Ranking nanobody variants against a Sphingomonas plasmid stabilization protein

An exposed strand edge needs hydrogen-bond partners, a helical face with small side chains needs a close fit, and charged groups are costly to bury unpaired. This site on a plasmid stabilization protein from Sphingomonas posed all three problems for a nanobody. Every structure and binding outcome here came from computational modelling of the complex, not from measurement.

Target sequence: MMLVFRREALEDLDSISVYVERMADRSVADGYDRRIRAKIATLVDFPNRGTDRPEFGDGVRSINFEGRYLILYRVADDRVLVTRVVAGAQDLSDLTP

Starting nanobody: QGQLVESGGGLVQPGGSLRLSCADAGSLAGLLFMAWYRQAPGKERELVARIFTDGRIEYADFVKGRFTISRDNAKSTLYLQMNSLKPEDTAMYYCARAAEEGVVISRYWGQGTRVTVSA

Here is the predicted structure of the unmutated complex.
């Protein structure tokens, strides 16, 4: 099983890293980034465990990172495509479906 | 990516111990985690333990303190110390690694080492 980041997902991760660095420091931001990417990597084990998210598109699923971010992805053949990393459920009121 | 070579499996009595080793010839660059999985006949492959590069460790609930995962970065070797073995632990045990290279995270695992726990 291979996992691929779409460009927009990488940009989302960069934005989160910039935000965390501003609110804390580079050491905290680097650690947070590693933890998000490690959580994303666990999708290679059980990609179908995520929640169906048809509001974000056909075949889109999500997993949570620490209740703060949703990692949006699709599964096709033997690949996981990570499409976006967006504010989590408690922040979803500000996001369009 | 490099080869993962598991060793240390064998036949052991209930209550016994085994130490599994996994030689990893792959690069440390982009490594996110290494893990042990197992598969008993007729069952799905399941996670046993995972170790992240920052040292965090996750164990499956069935481990209940009996197994310890560790990694020796200098020797590029992953270990699983298995104590208090039960017949239910009988399975093929696989070493795996997950690493990021560019925009891709890939996981692969070896051919496995067999553990049999029986009287």
């Amino acid at each position: 099983m291979m996992l691929v980041f779409r460009r927009e997902a990488l940009e989302d991760l960069d934005s989160i890293s910039v935000y965390v660095e501003r609110m804390a420091d580079r050491s905290v931001a680097d650690g947070y980034d590693r933890r998000i990417r490690a959580k994303i990597a666990t999708l290679v084990d059980f990609p179908n465990r995520g929640t169906d998210r048809p509001e974000f598109g056909d075949g889109v699923r999500s997993i949570n990172f620490e209740g703060r971010y949703l990692i949006l992805y699709r599964v096709a053949d033997d690949r996981v495509l990570v499409t976006r990393v967006v504010a989590g459920a408690q922040d979803l009121s500000d996001l369009t479906p | 990516q490099g080869q993962l070579v598991e060793s240390g499996g064998g036949l052991v009595q209930p209550g016994g111990s085994l130490r599994l080793s996994c030689a990893d010839a792959g690069s440390l660059a982009g490594l996110l985690f290494m893990a042990w999985y197992r598969q008993a006949p007729g069952k799905e492959r399941e996670l046993v333990a995972r170790i992240f590069t920052d040292g965090r460790i996750e164990y499956a609930d069935f481990v209940k303190g009996r197994f310890t995962i560790s990694r020796d970065n200098a020797k590029s070797t992953l270990y699983l110390q298995m104590n208090s073995l039960k017949p239910e632990d009988t399975a093929m045990y696989y070493c795996a690694r997950a690493a990021e290279e560019g925009v891709v995270i890939s996981r692969y695992w070896g051919q496995g080492t067999r553990v049999t726990v029986s009287a």

In the starting model, the binder's CDR3 paired with the backbone of target Leu3 and Phe5, CDR1 and CDR2 lay against the helix around target Ala41, and binder Tyr37, Arg50 and Arg107 met target Asp45. All substitutions were in the binder, and each variant was compared with its parent, the best design up to that point.

Val104Glu changed a CDR3 residue that rested against target Met2. With glutamate in place, predicted binding fell sharply. No reliable binding arrangement emerged, perhaps because a charge suited the greasy methionine poorly.

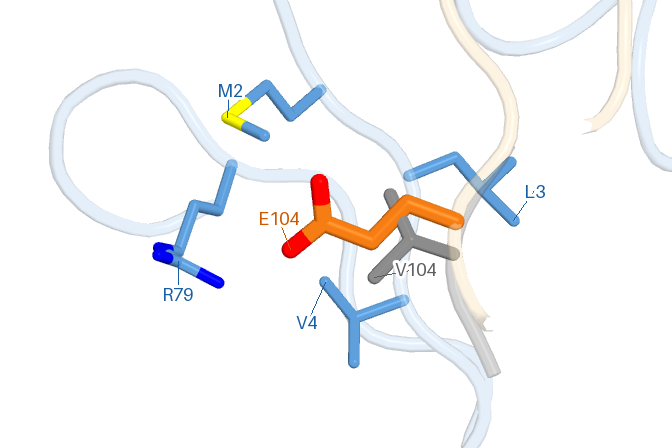
Val104Glu near target Met2, Leu3 and Val4, with the old side chain gray, the new one orange and target residues blue. Here and below, any dashes link polar atoms that lie close in one sampled model; the discussion ignores those that don't recur across predictions.

Ala29Leu enlarged a CDR1 residue with no consistent target contact. There was reason to expect much weaker binding. The model could not place the binder with confidence, which the contacts did not explain.

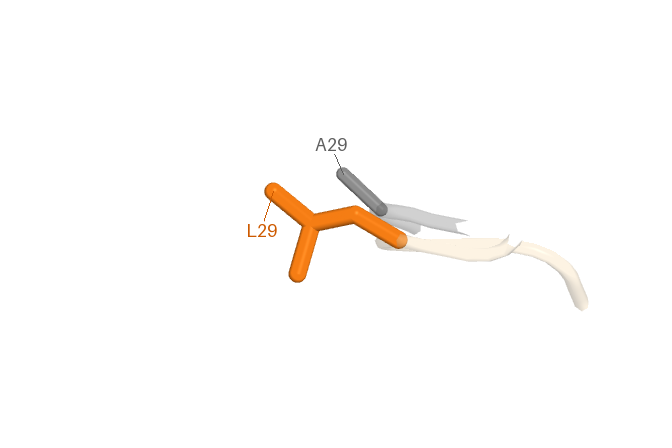
Ala29Leu overlaid on the parent's pose, with no target residue close enough to draw.

Phe33Val removed a CDR1 ring that covered target Ala41 and Thr42. Adding it was predicted to make binding far weaker. The complex became uncertain, plausibly because valine lacked the reach to cover these small helical residues.

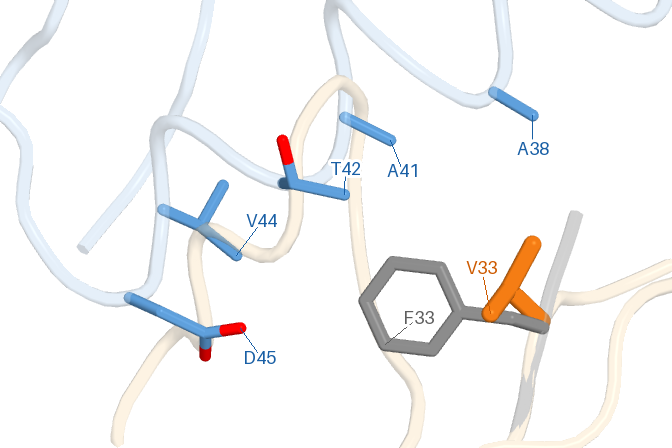
Phe33Val overlaid on the parent's pose, near target Ala41 and Thr42.

Leu32Phe altered the neighbouring residue, which touched target Arg37 and Ala41. Once it was introduced, the modelled interaction weakened greatly. There was no dependable pose to inspect, but a rigid ring may have been too bulky here.

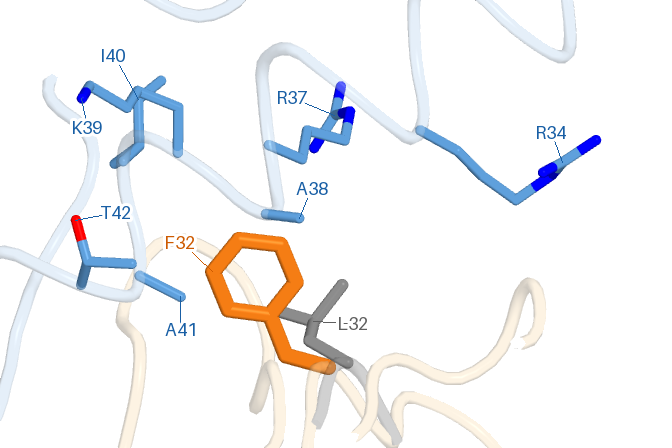
Leu32Phe overlaid on the parent's pose, near target Arg37, Ala38 and Ala41.

Arg50Thr replaced a CDR2 arginine that lay against target Thr42 and formed a salt bridge with target Asp45. For predicted binding, it was very harmful. The binder's placement became doubtful, possibly because short, neutral threonine supplied neither the reach nor the charge.

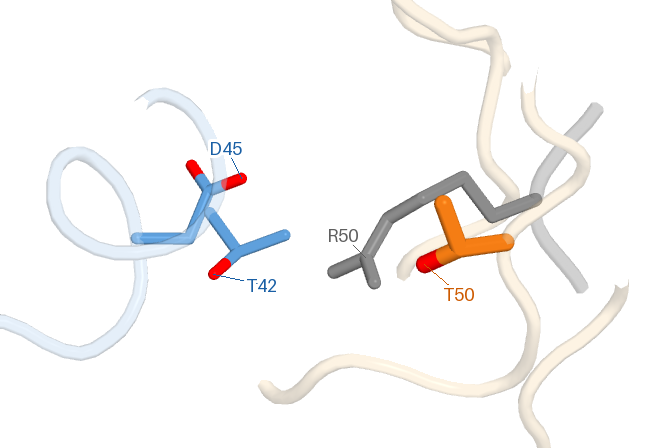
Arg50Thr with target Thr42 and Asp45.

Val103Ala trimmed a CDR3 residue that touched target Leu10 and shared a backbone hydrogen bond with target Phe5. With alanine in place, predicted binding rose substantially, and this variant became the parent. The backbone bond survived while the Leu10 contact disappeared, suggesting that branched valine had crowded the strand pairing.

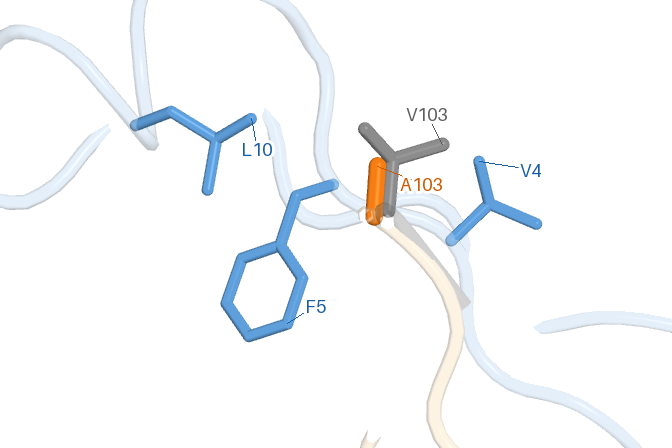
Val103Ala with target Val4, Phe5 and Leu10.

Glu100Gln neutralized a CDR3 residue that leaned on target Arg37 and formed a salt bridge with it. The modelling gave reason to expect stronger binding, and the substitution was kept. Glutamine hydrogen-bonded to Arg37 and reached target Phe5, while binder Leu32 gained contact with target Ala38. An amide was probably easier than a carboxylate to bury beside an aromatic ring.

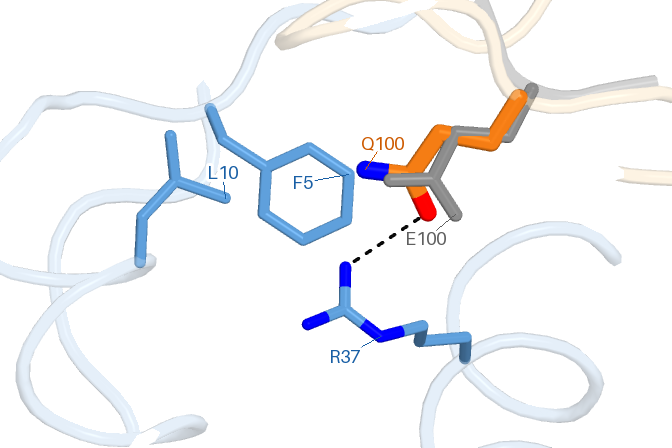
Glu100Gln with target Phe5, Leu10 and Arg37.

Leu28Gly in CDR1 and Ala98Ile in CDR3 changed two residues without stable target contacts. Adding both was predicted to tighten binding, and both were carried forward. Gly28 still made no lasting contact, Ile98 grazed target Ala41, and binder Phe33 recovered a contact with target Thr42 that had lapsed. The loops may have settled better, but neither substitution could be credited alone.

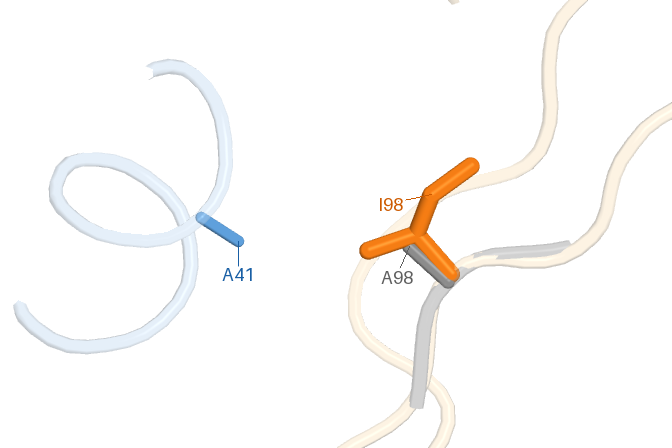
Ala98Ile with target Ala41.

Phe52Trp enlarged a CDR2 ring that sat on target Ala38 and Thr42 in this parent. Once it was introduced, the computed interaction weakened markedly. Tryptophan touched the same residues, so the contacts did not explain the loss, though excess bulk was a possible cause.

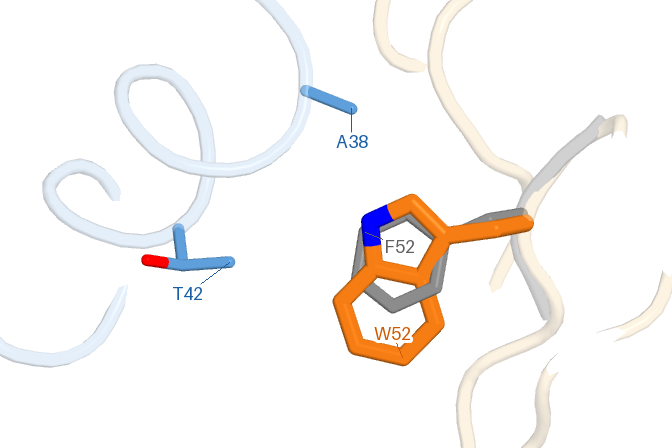
Phe52Trp with target Ala38 and Thr42.

Ile57Thr, at a CDR2 position without regular target contact, came with Gln100Leu, where glutamine touched target Phe5 and hydrogen-bonded to target Arg37. For predicted binding, the pair was harmful. Thr57 remained unengaged, and Leu100 touched both target residues without the hydrogen bond. Losing that bond was a plausible cause, although the two substitutions were not separated.

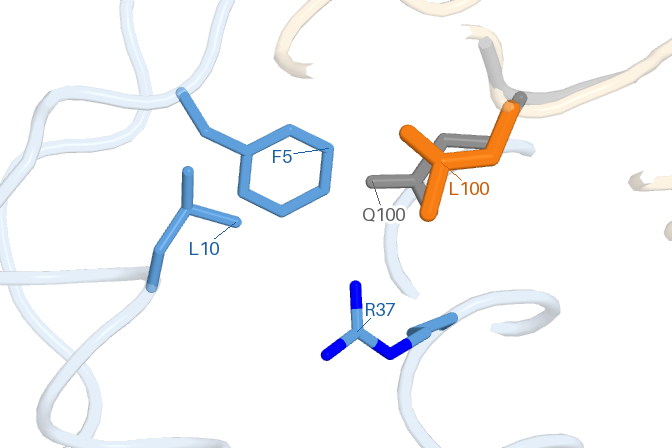
Gln100Leu with target Phe5, Leu10 and Arg37.

Ala103Ser added a hydroxyl to the residue paired with the backbone of target Phe5. With serine in place, predicted binding stayed about level, and the parent kept alanine. The hydrogen bond persisted, suggesting room for a small polar side chain.

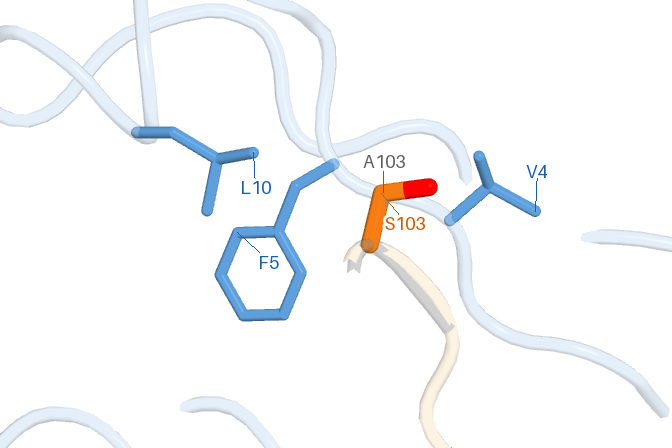
Ala103Ser with target Val4, Phe5 and Leu10.

Arg50Tyr and Arg107Asn replaced both salt-bridge partners of target Asp45, which also touched target Thr42 and Val44, respectively. There was reason to expect weaker binding from this pair. Tyr50 still met Thr42, and Asn107 in CDR3 touched Val44 and hydrogen-bonded to Asp45. Binder Tyr37 and Leu47 reached target Phe46 and binder Ile98 reached Val44, while binder Phe52 lost Thr42. The added contacts apparently could not offset the missing charge pairing.

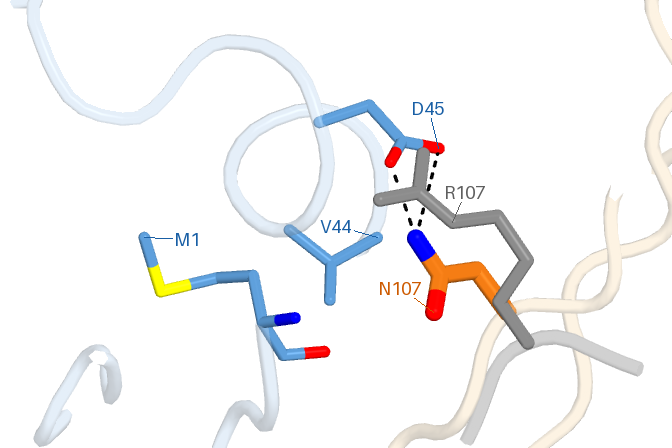
Arg107Asn with target Met1, Val44 and Asp45.

Phe52Tyr put a hydroxyl on the ring over target Ala38 and Thr42. Adding it was expected to make little difference to binding, and phenylalanine stayed. Tyrosine retained only the Ala38 contact, hinting that ring size mattered more than touching Thr42.

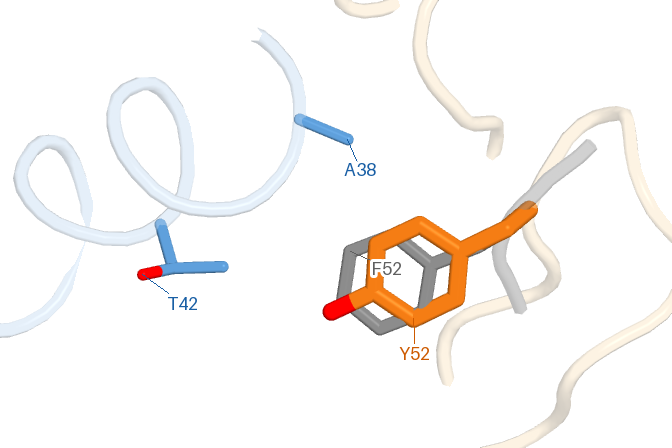
Phe52Tyr with target Ala38 and Thr42.

Phe52Leu removed that same ring, and Arg107Phe accompanied it, replacing the arginine that touched target Val44 and paired with target Asp45. Once both were introduced, the predicted interaction weakened severely. No trustworthy complex resulted. Poorer helix coverage, an aromatic ring beside the aspartate, or both could have been responsible.

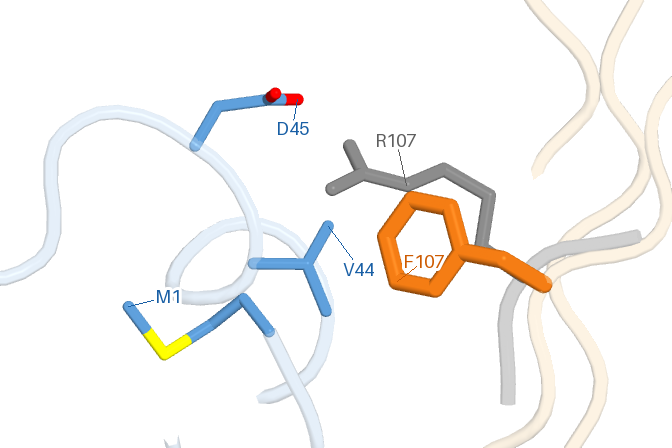
Arg107Phe overlaid on the parent's pose, near target Met1, Val44 and Asp45.

Arg50Leu put a hydrocarbon where arginine met target Thr42 and Asp45. For modelled binding, it was detrimental. Leucine held no lasting target contact, although binder Leu47 reached target Phe46. As with threonine and tyrosine here, the missing salt bridge was a likely factor.

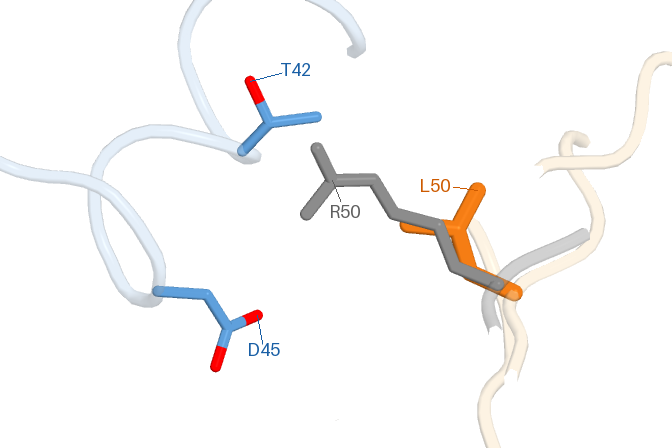
Arg50Leu with target Thr42 and Asp45.

Ala103Gly removed the methyl group from the residue bonded to the backbone of target Phe5. With glycine in place, computed binding held roughly steady, and alanine was retained. The bond remained, consistent with this position working mainly through its backbone.

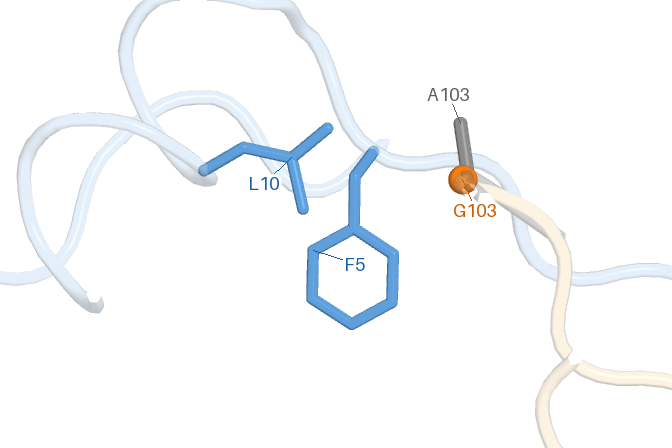
Ala103Gly with target Phe5 and Leu10.

Arg107Tyr placed a ring where arginine met target Val44 and Asp45. There was reason to expect far weaker binding. Tyrosine kept the Val44 contact but lost the salt bridge, while a backbone hydrogen bond appeared between binder Leu31 and target Arg34. On this variant alone, either lost charge or awkward bulk could have been the cause.

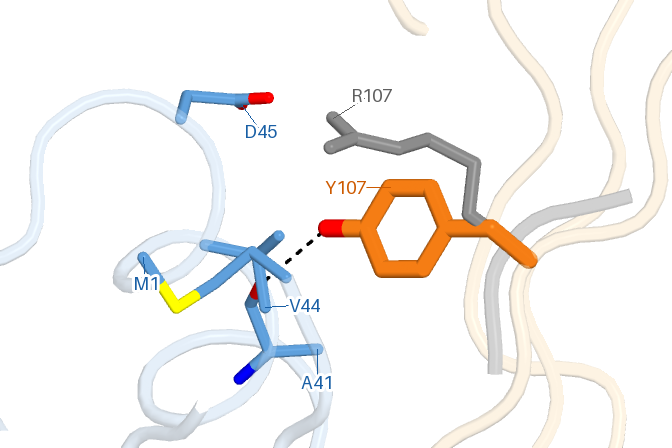
Arg107Tyr with target Met1, Ala41, Val44 and Asp45.

Arg107Ser exchanged the same partner of target Val44 and Asp45 for a small polar residue. Adding it was predicted to leave binding about the same, so the parent stood. Serine only brushed target Met1 and Val44. This salt bridge therefore seemed dispensable, making ring bulk the likelier problem with tyrosine.

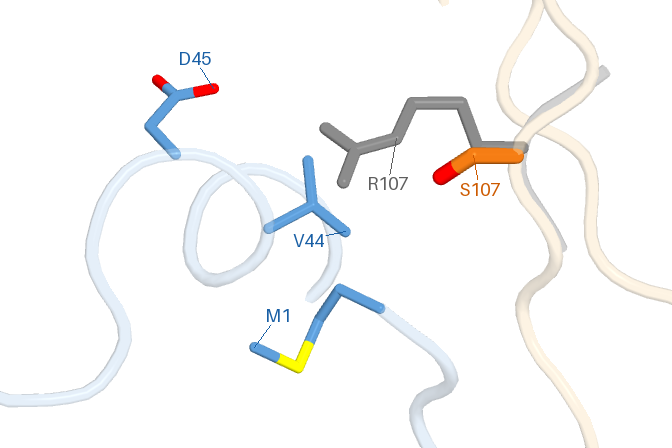
Arg107Ser with target Met1, Val44 and Asp45.

The best design overall carried Leu28Gly, Ala98Ile, Glu100Gln and Val103Ala. Its interface was modelled with confidence, and its predicted binding ranked far above that of the start.

Final nanobody: QGQLVESGGGLVQPGGSLRLSCADAGSGAGLLFMAWYRQAPGKERELVARIFTDGRIEYADFVKGRFTISRDNAKSTLYLQMNSLKPEDTAMYYCARIAQEGAVISRYWGQGTRVTVSA

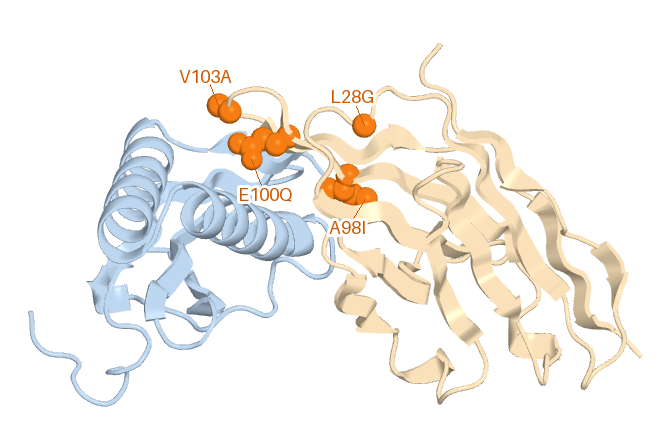
The whole final complex, with the target pale blue, the binder pale orange and side chains that differ from the start as orange spheres.

Along the strand edge, the predictions favored a binder whose residue 103 and Ile105 paired with the backbone of target Phe5 and Leu3. Position 103 did best when small, with alanine, serine and glycine about equal, and position 104 preferred valine to glutamate beside target Met2. At binder position 100, neutral, polar glutamine suited the space between target Phe5 and Arg37. Over the helix, the predictions favored binder Leu32, Phe33 and a single aromatic ring at 52, with Gly28 and Ile98 supported only as a pair.

At target Asp45, the models favored keeping binder Arg50, alongside a hydrogen bond from framework Tyr37, which was never varied. Binder position 107 accepted either arginine or serine. The predictions argued against aromatic rings at binder positions 32 and 107, tryptophan at 52, leucine at 29, valine at 33 and uncharged replacements at 50.